# A minibinder against the ATP synthase epsilon chain

The target was the ATP synthase epsilon chain from Pseudomonadota.

Target sequence: MTEKIAFDLVSPERLLLSGEAEIITVPGADGDMGVMVGHMPLISTLRPGVIDVKGGTNGDERFYVTGGFVEISPGKLTVLAEEAVPVAELDAAALDLRIKNAEEDVALAKSDNERTKAQEALDYVRGLRSTL

Starting binder sequence: NGKDRAIGALPPDERRRLREHTEGKMQRAADQVRALGASDEAVQEPISFRDRFFERWDRLVANQ

This is the structural model for those sequences.
Amino acid sequence: MTEKIAFDLVSPERLLLSGEAEIITVPGADGDMGVMVGHMPLISTLRPGVIDVKGGTNGDERFYVTGGFVEISPGKLTVLAEEAVPVAELDAAALDLRIKNAEEDVALAKSDNERTKAQEALDYVRGLRSTL
Amino acid sequence: NGKDRAIGALPPDERRRLREHTEGKMQRAADQVRALGASDEAVQEPISFRDRFFERWDRLVANQ
């Protein structure tokens, strides 16, 4: 009944999803974009945020991404993510512990380079936690 | 059947096909942006992302 758009979500580590969905919302450069079959062809960067898949082959799913590119072609959406994690895999208690450890790493950093890396790691884990 | 799978654990032929398919999509994307009259700087962003993406992909596969 409802038309679906083909959708791939790929990171260098994982082929996270290859299937169909009724609508996929992605965190595009200018804000969240809902993509359905018939959407105009488009290429955009992704900001850190959530990809929301509705009416998909496996039901509704959410993925946190740190960045990447989205490419929309007729009947097909492809997301290439720098990092992507299914929100369903996340555990709030485990993330809270990881955040505490990451905060300590920032506090203990001894150089600007070490501090920058520690801060990036903290921002990532906070981003994951914010989806819960 | 659409399930999450580690790139490094894919059968080599499937991984190669996925890599070629994905790289082809990024090349077409860059070509389309250029054809629409985007500046050289704007075209460089997707090319830089492609290079970083596949550098990481290749590194992870080599660590198998």

All structures and binding effects described here were predicted by computer, not measured.

## The helices against the target's strands

The first design carried M26L, in the binder's first helix. Placed in the starting sequence, the edit was predicted to be favorable to binding. Methionine had rested on target L80, whereas leucine touched both L80 and F69. Its branched side chain probably fitted this hydrophobic strand surface better. This design became the reference, the best so far, on which later edits were made and against which they were judged.

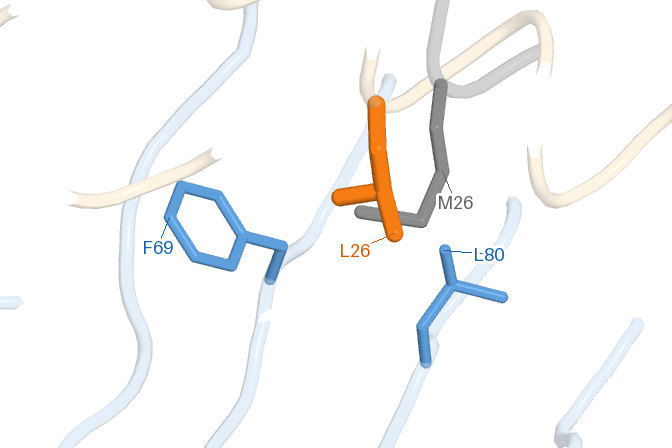
M26L beside target F69 and L80, with the old side chain in gray, the new one in orange and target residues in blue. Throughout, dashed lines are the polar contacts of just the one model drawn; the text counts only contacts that most of the models share.

F53M, in the binder's second helix, was a large predicted loss for binding. The phenylalanine had lain against target V10, S11, P12 and L80. The methionine variant could not be placed reliably on the target, so its contacts were unknown. A flexible chain may have been a poor substitute for a broad, rigid ring, and F53 stayed.

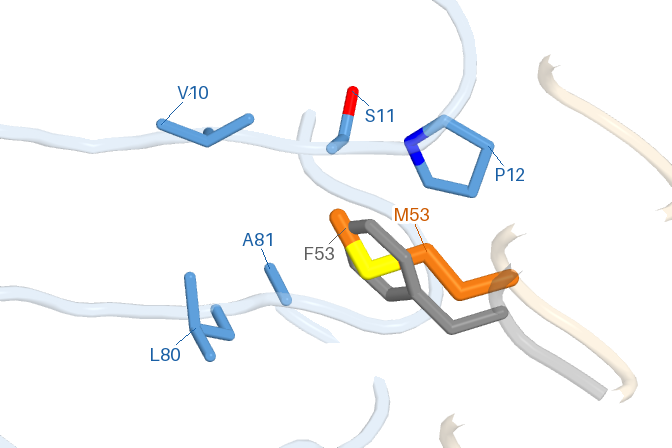
F53M with target V10, S11, P12, L80 and A81.

## The binder's N-terminal loop

N1S likely made the binder neither tighter nor looser than the reference, according to the prediction. Asparagine had only grazed target N58, and serine did no more with S18 and T57. Neither seemed to contribute much at the tip of the chain, and the edit was not kept.

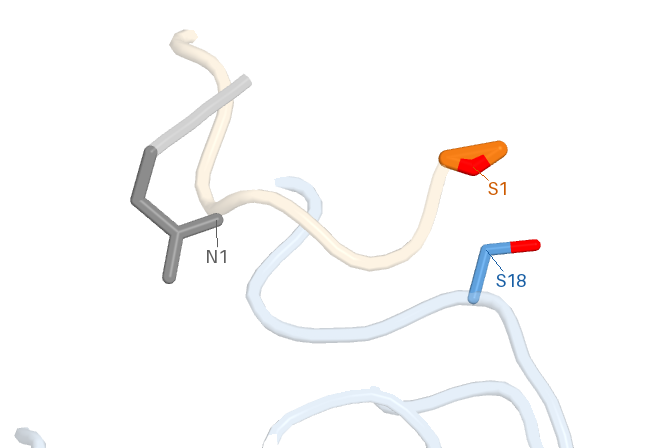
N1S near target S18, with the old binder laid onto the new pose.

Predicted affinity after K3Y was greatly reduced. Lysine had brushed target L15, L16 and N58, and tyrosine was just as loosely associated with L15, L16 and L17. Elsewhere, binder Q32 gained contact with target I43, while binder F53 lost target V10. These shifts did not clearly explain so large a drop. The reference kept its lysine.

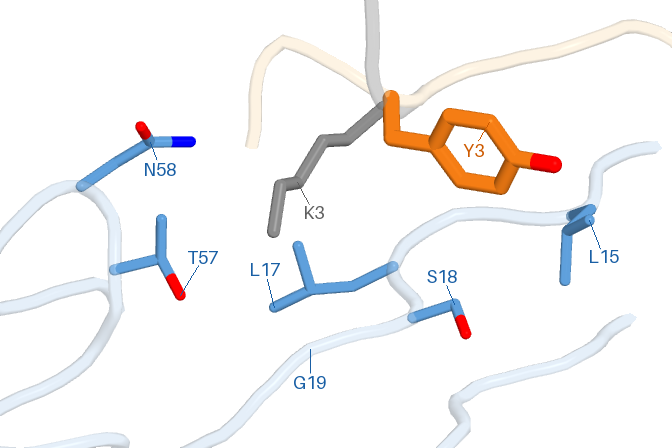
K3Y with target L15, L17, S18, G19, T57 and N58.

The computed outcome of K3A for engagement of the target was a large loss. The lysine's light contacts gave way to a complex with no dependable arrangement, and the edit was dropped. Since both a large and a small uncharged replacement fared badly, the positive charge may have mattered, although no salt bridge supported that inference.

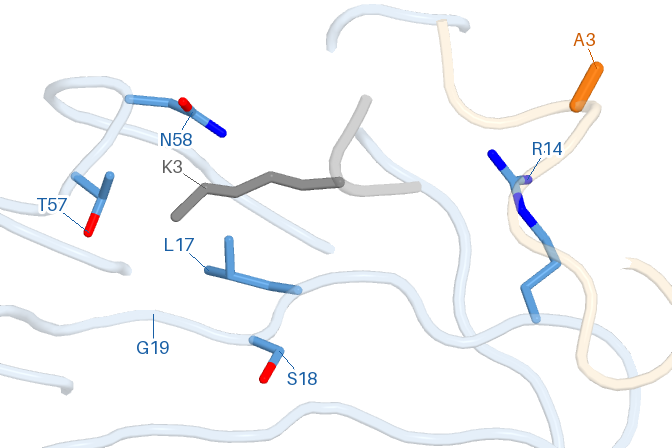
K3A laid onto the earlier design's pose, near target R14, L17, S18 and N58.

D4R, when placed in the reference, seemed strongly unfavorable to predicted binding. Aspartate had formed a salt bridge with target R14, while lying close to the like charge of E89. Arginine instead paired with target E61 and leaned on L15 and P86, and binder A29 gained contact with target F69. The new contacts apparently did not make up for replacing the partner of R14 with another positive charge. The edit was discarded.

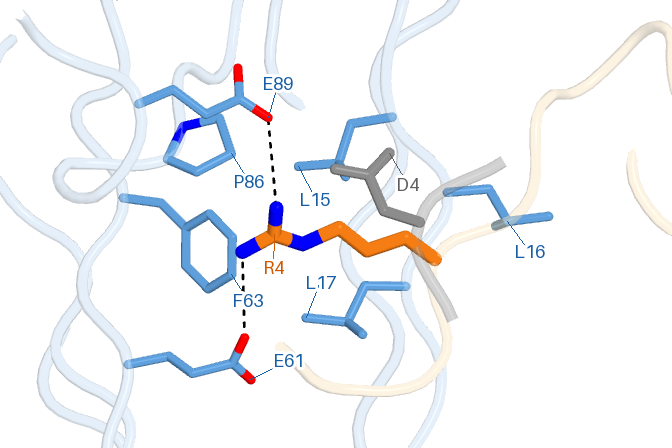
D4R with target L15, L16, L17, E61, F63, P86 and E89.

## The helical face over target F69, L80 and P12

F49D, in the second helix, was a large loss for modelled binding. The ring had covered target G68, F69, L80 and E82, and with aspartate no trustworthy placement emerged. A carboxylate would probably be costly to bury on this largely nonpolar patch, especially beside the acidic E82. The reference was unchanged.

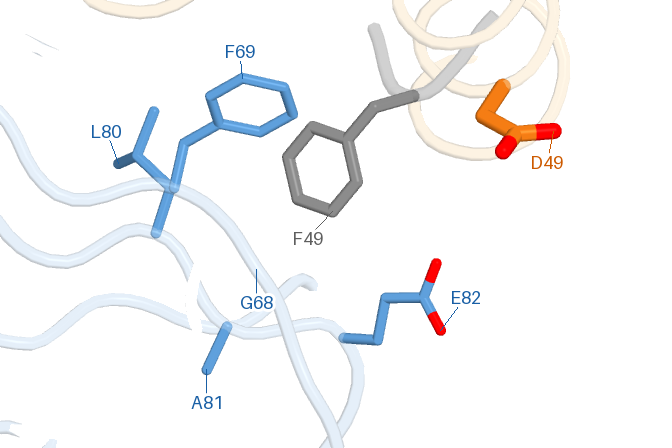
F49D laid onto the earlier design's pose, with target G68, F69, L80, A81 and E82.

F49A was expected to make a far looser binder than the reference. Again the binder's position on the target was uncertain. Alanine brought no charge, so the simplest reading of both edits was that the patch needed the bulk and nonpolar surface of the ring. F49 was retained.

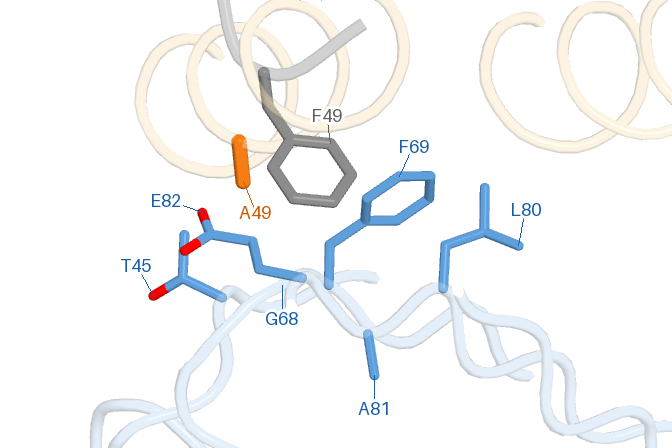
F49A with target T45, G68, F69, L80, A81 and E82.

Computed affinity after L26F, in the first helix, was reduced. Phenylalanine met the same target residues as leucine, F69 and L80, but the salt bridge from binder R52 to target E82 disappeared. The larger ring may have disturbed the seating of the helices without reaching any new partner. Leucine stayed.

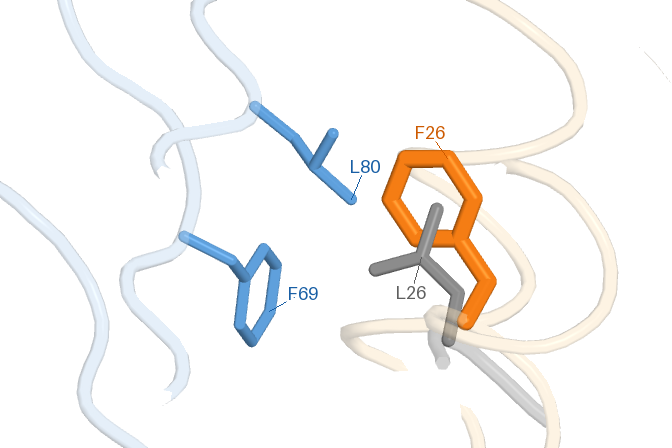
L26F beside target F69 and L80.

The predicted outcome of L60K, late in the second helix, was essentially no change in engagement. Leucine had touched target P12 and E13. Lysine kept only E13, without forming a salt bridge, and binder I7 also lost contact with target P12. The position appeared tolerant, but the edit was not carried forward.

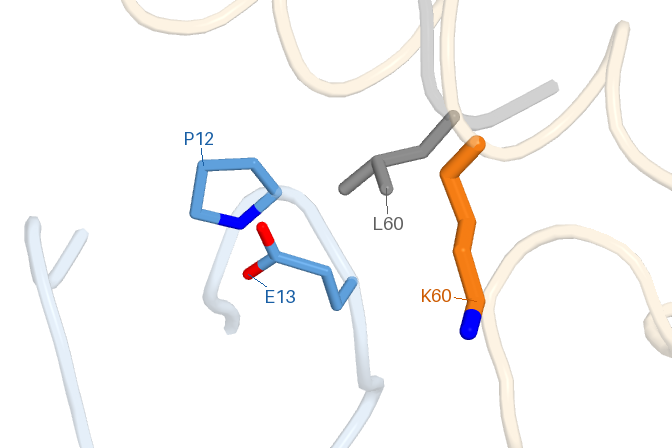
L60K beside target P12 and E13.

## Around the target's R14 strand and F69

D4P, in the N-terminal loop, seemed favorable to binding in the prediction. Proline gave up the aspartate's salt bridge and nestled against target R14 and L16. It also removed the negative charge near target E89, but so had arginine, so that alone was an unlikely explanation. A compact, neutral ring that restrained the loop may have suited the site. This design became the reference.

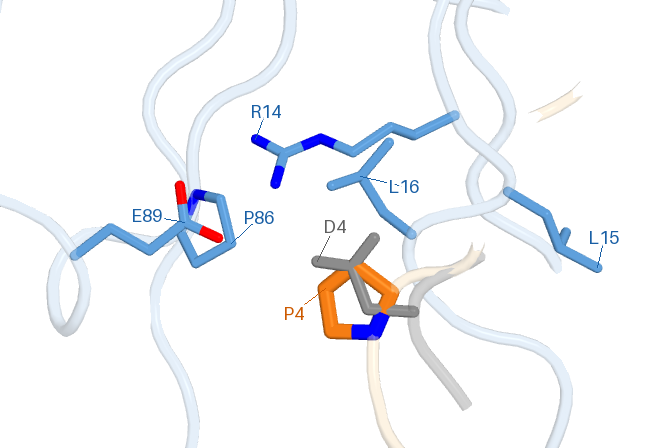
D4P with target R14, L15, L16, P86 and E89.

V33R, in the first helix, was a predicted gain for binding. In the reference, valine had no consistent target contact, and arginine only skimmed target F69. So faint a contact did not explain the improvement. The edit joined M26L and D4P in the new reference.

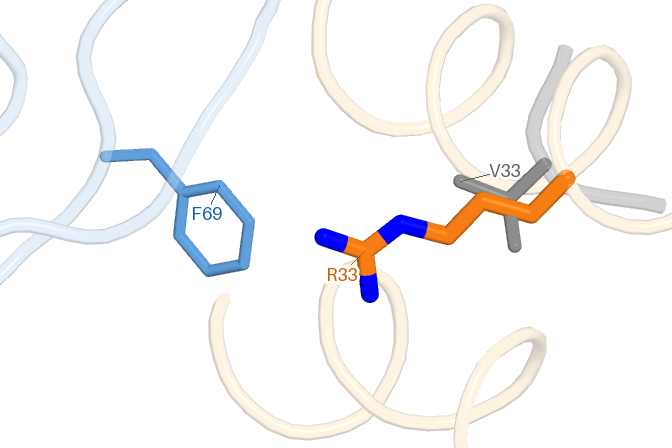
V33R near target F69.

I7W, in the N-terminal loop, was predicted to make the binder much looser than the reference. Isoleucine had lain along target E13, R14 and L15, with a hydrogen bond between its backbone and that of E13. Tryptophan still touched these residues, reached target V10 and hydrogen-bonded to the backbone of S11 and P12, but the backbone pairing with E13 was gone. Its bulk probably displaced the loop, so extra contacts did not mean a better fit. I7 was kept.

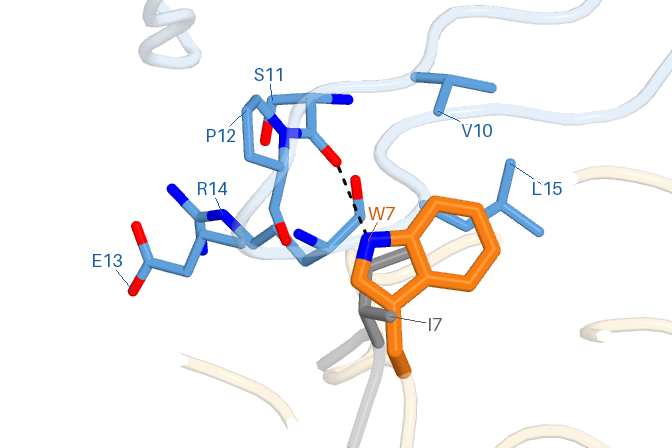
I7W with target V10, S11, P12, E13, R14 and L15.

Modelled affinity after A6V, at the neighboring loop position, was about the same. Alanine and valine both made only glancing contact with target E13 and R14. Binder I7 regained target P12 with no evident benefit, and the edit was not adopted.

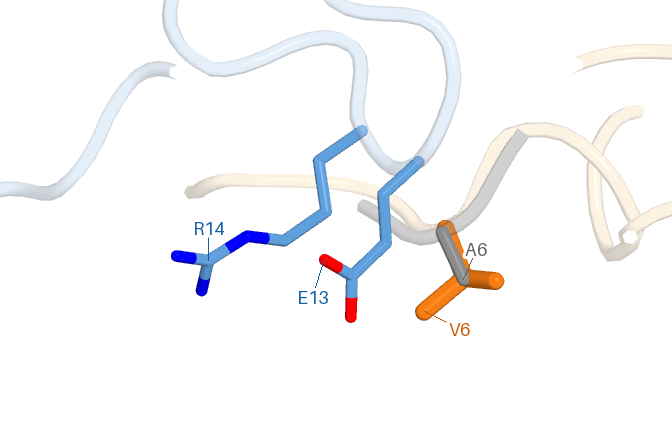
A6V near target E13 and R14.

## The surface at target E71, T78 and L80, and the periphery

The computed outcome of K25V, in the first helix, was an improvement in engagement. Lysine had rested on target E71 and T78 and formed a salt bridge with E71. Valine lost the bridge but touched both residues and added target L80.

The surrounding contacts shifted too. Binder L18 met target L15, binder H21 hydrogen-bonded to target T78, and binder A29 moved from target I43 to F69. Binder E45 and F53 lost target F69 and L80, respectively. A short, nonpolar side chain may have let the helix settle more snugly on the strands, outweighing the ion pair. This design became the reference.

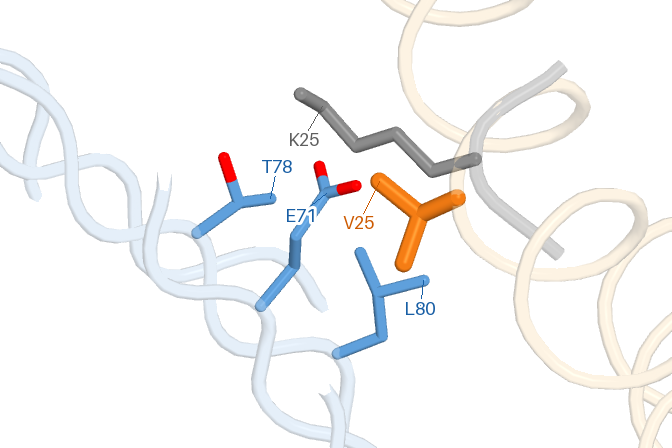
K25V with target E71, T78 and L80.

E45Q, in the second helix, seemed inconsequential for predicted binding. Glutamate had scarcely reached target F69, and glutamine had no lasting contact. The charge apparently did little at the interface, and the reference stood.

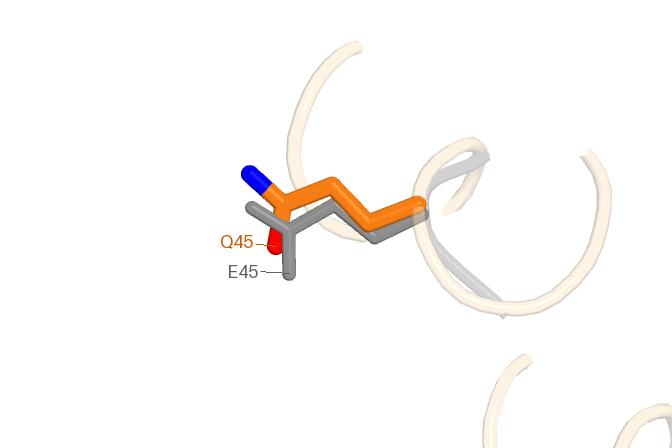
E45Q, with no target residue close enough to be drawn.

A38L, in the loop between the helices, was binding-neutral in the prediction. Neither side chain made a persistent contact with the target, so the added hydrophobic surface presumably had nothing to cover. Alanine remained.

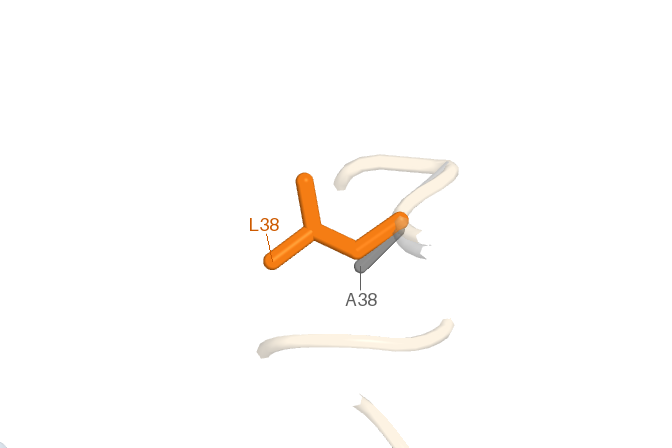
A38L, with no target residue near enough to show.

## Contacts with target L15 and L80

I7R was expected to loosen binding greatly relative to the reference. Isoleucine's packing along target E13, R14 and L15 dwindled to marginal contact with R14 and L15, and the backbone hydrogen bond to E13 vanished. Repulsion from target R14 may have contributed. However, tryptophan had lost the same bond, which suggested a common need for a side chain that let the backbones pair. The edit was rejected.

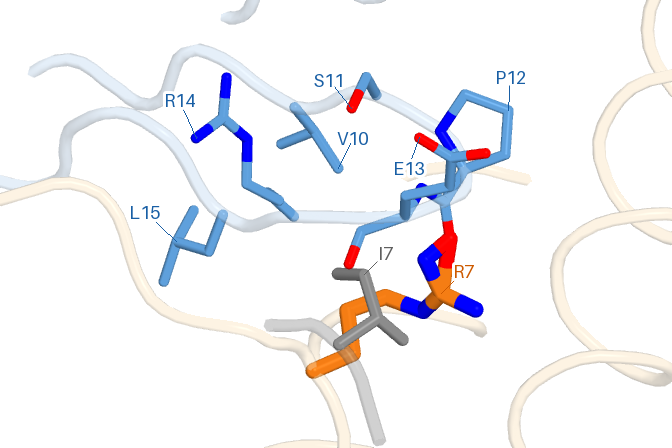
I7R with target V10, S11, P12, E13, R14 and L15.

Predicted affinity after T22V, in the first helix, was essentially unchanged. Threonine and valine, which have similar branched shapes, both sat against target L80. Shape seemed to matter more than the hydroxyl group, and threonine was left in place.

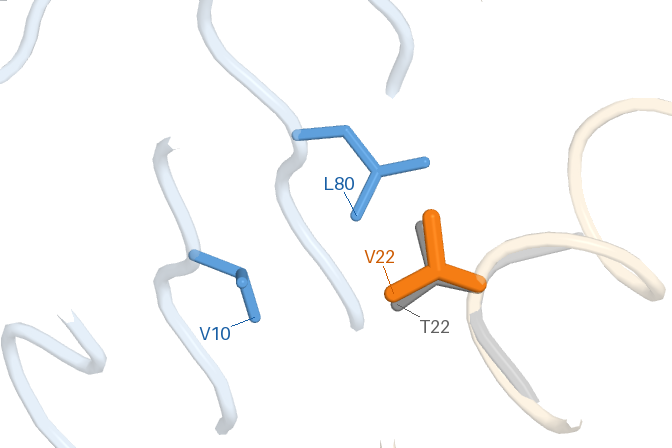
T22V with target V10 and L80.

## The interface as a whole

The best design overall combined D4P, K25V, M26L and V33R. It was predicted to bind far better than the starting design, and its interface was modelled with confidence.

Final binder sequence: NGKPRAIGALPPDERRRLREHTEGVLQRAADQRRALGASDEAVQEPISFRDRFFERWDRLVANQ

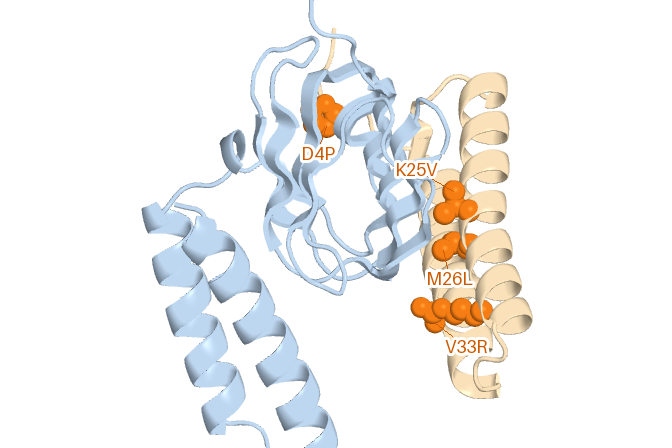
The whole final complex, with the target in pale blue, the binder in pale orange and the side chains that differ from the start as orange spheres.

The predictions favored a well-fitted hydrophobic face over target V10, P12, F69 and L80. On the binder, this meant phenylalanine at 49 and 53, leucine rather than methionine or phenylalanine at 26, and valine rather than lysine at 25. Salt bridges bordered this face, from binder R28 to target E71, binder R52 to target E82, and binder R56 to target E13 and E83, although those arginines were never edited.

In the N-terminal loop, the favored design paired the backbones of binder R5 and I7 with those of target L15 and E13. The preferred side chains were isoleucine at 7 and proline at 4. Lysine at 3, and arginine at 33 in the first helix, were also favored, for reasons the contacts left unclear. Binder positions 1, 6, 22, 38, 45 and 60 each tolerated the one replacement tried.

The predictions argued against removing the rings at binder positions 49 and 53, overfilling 7 or 26, placing arginine at 4 or 7, and giving up the lysine at 3.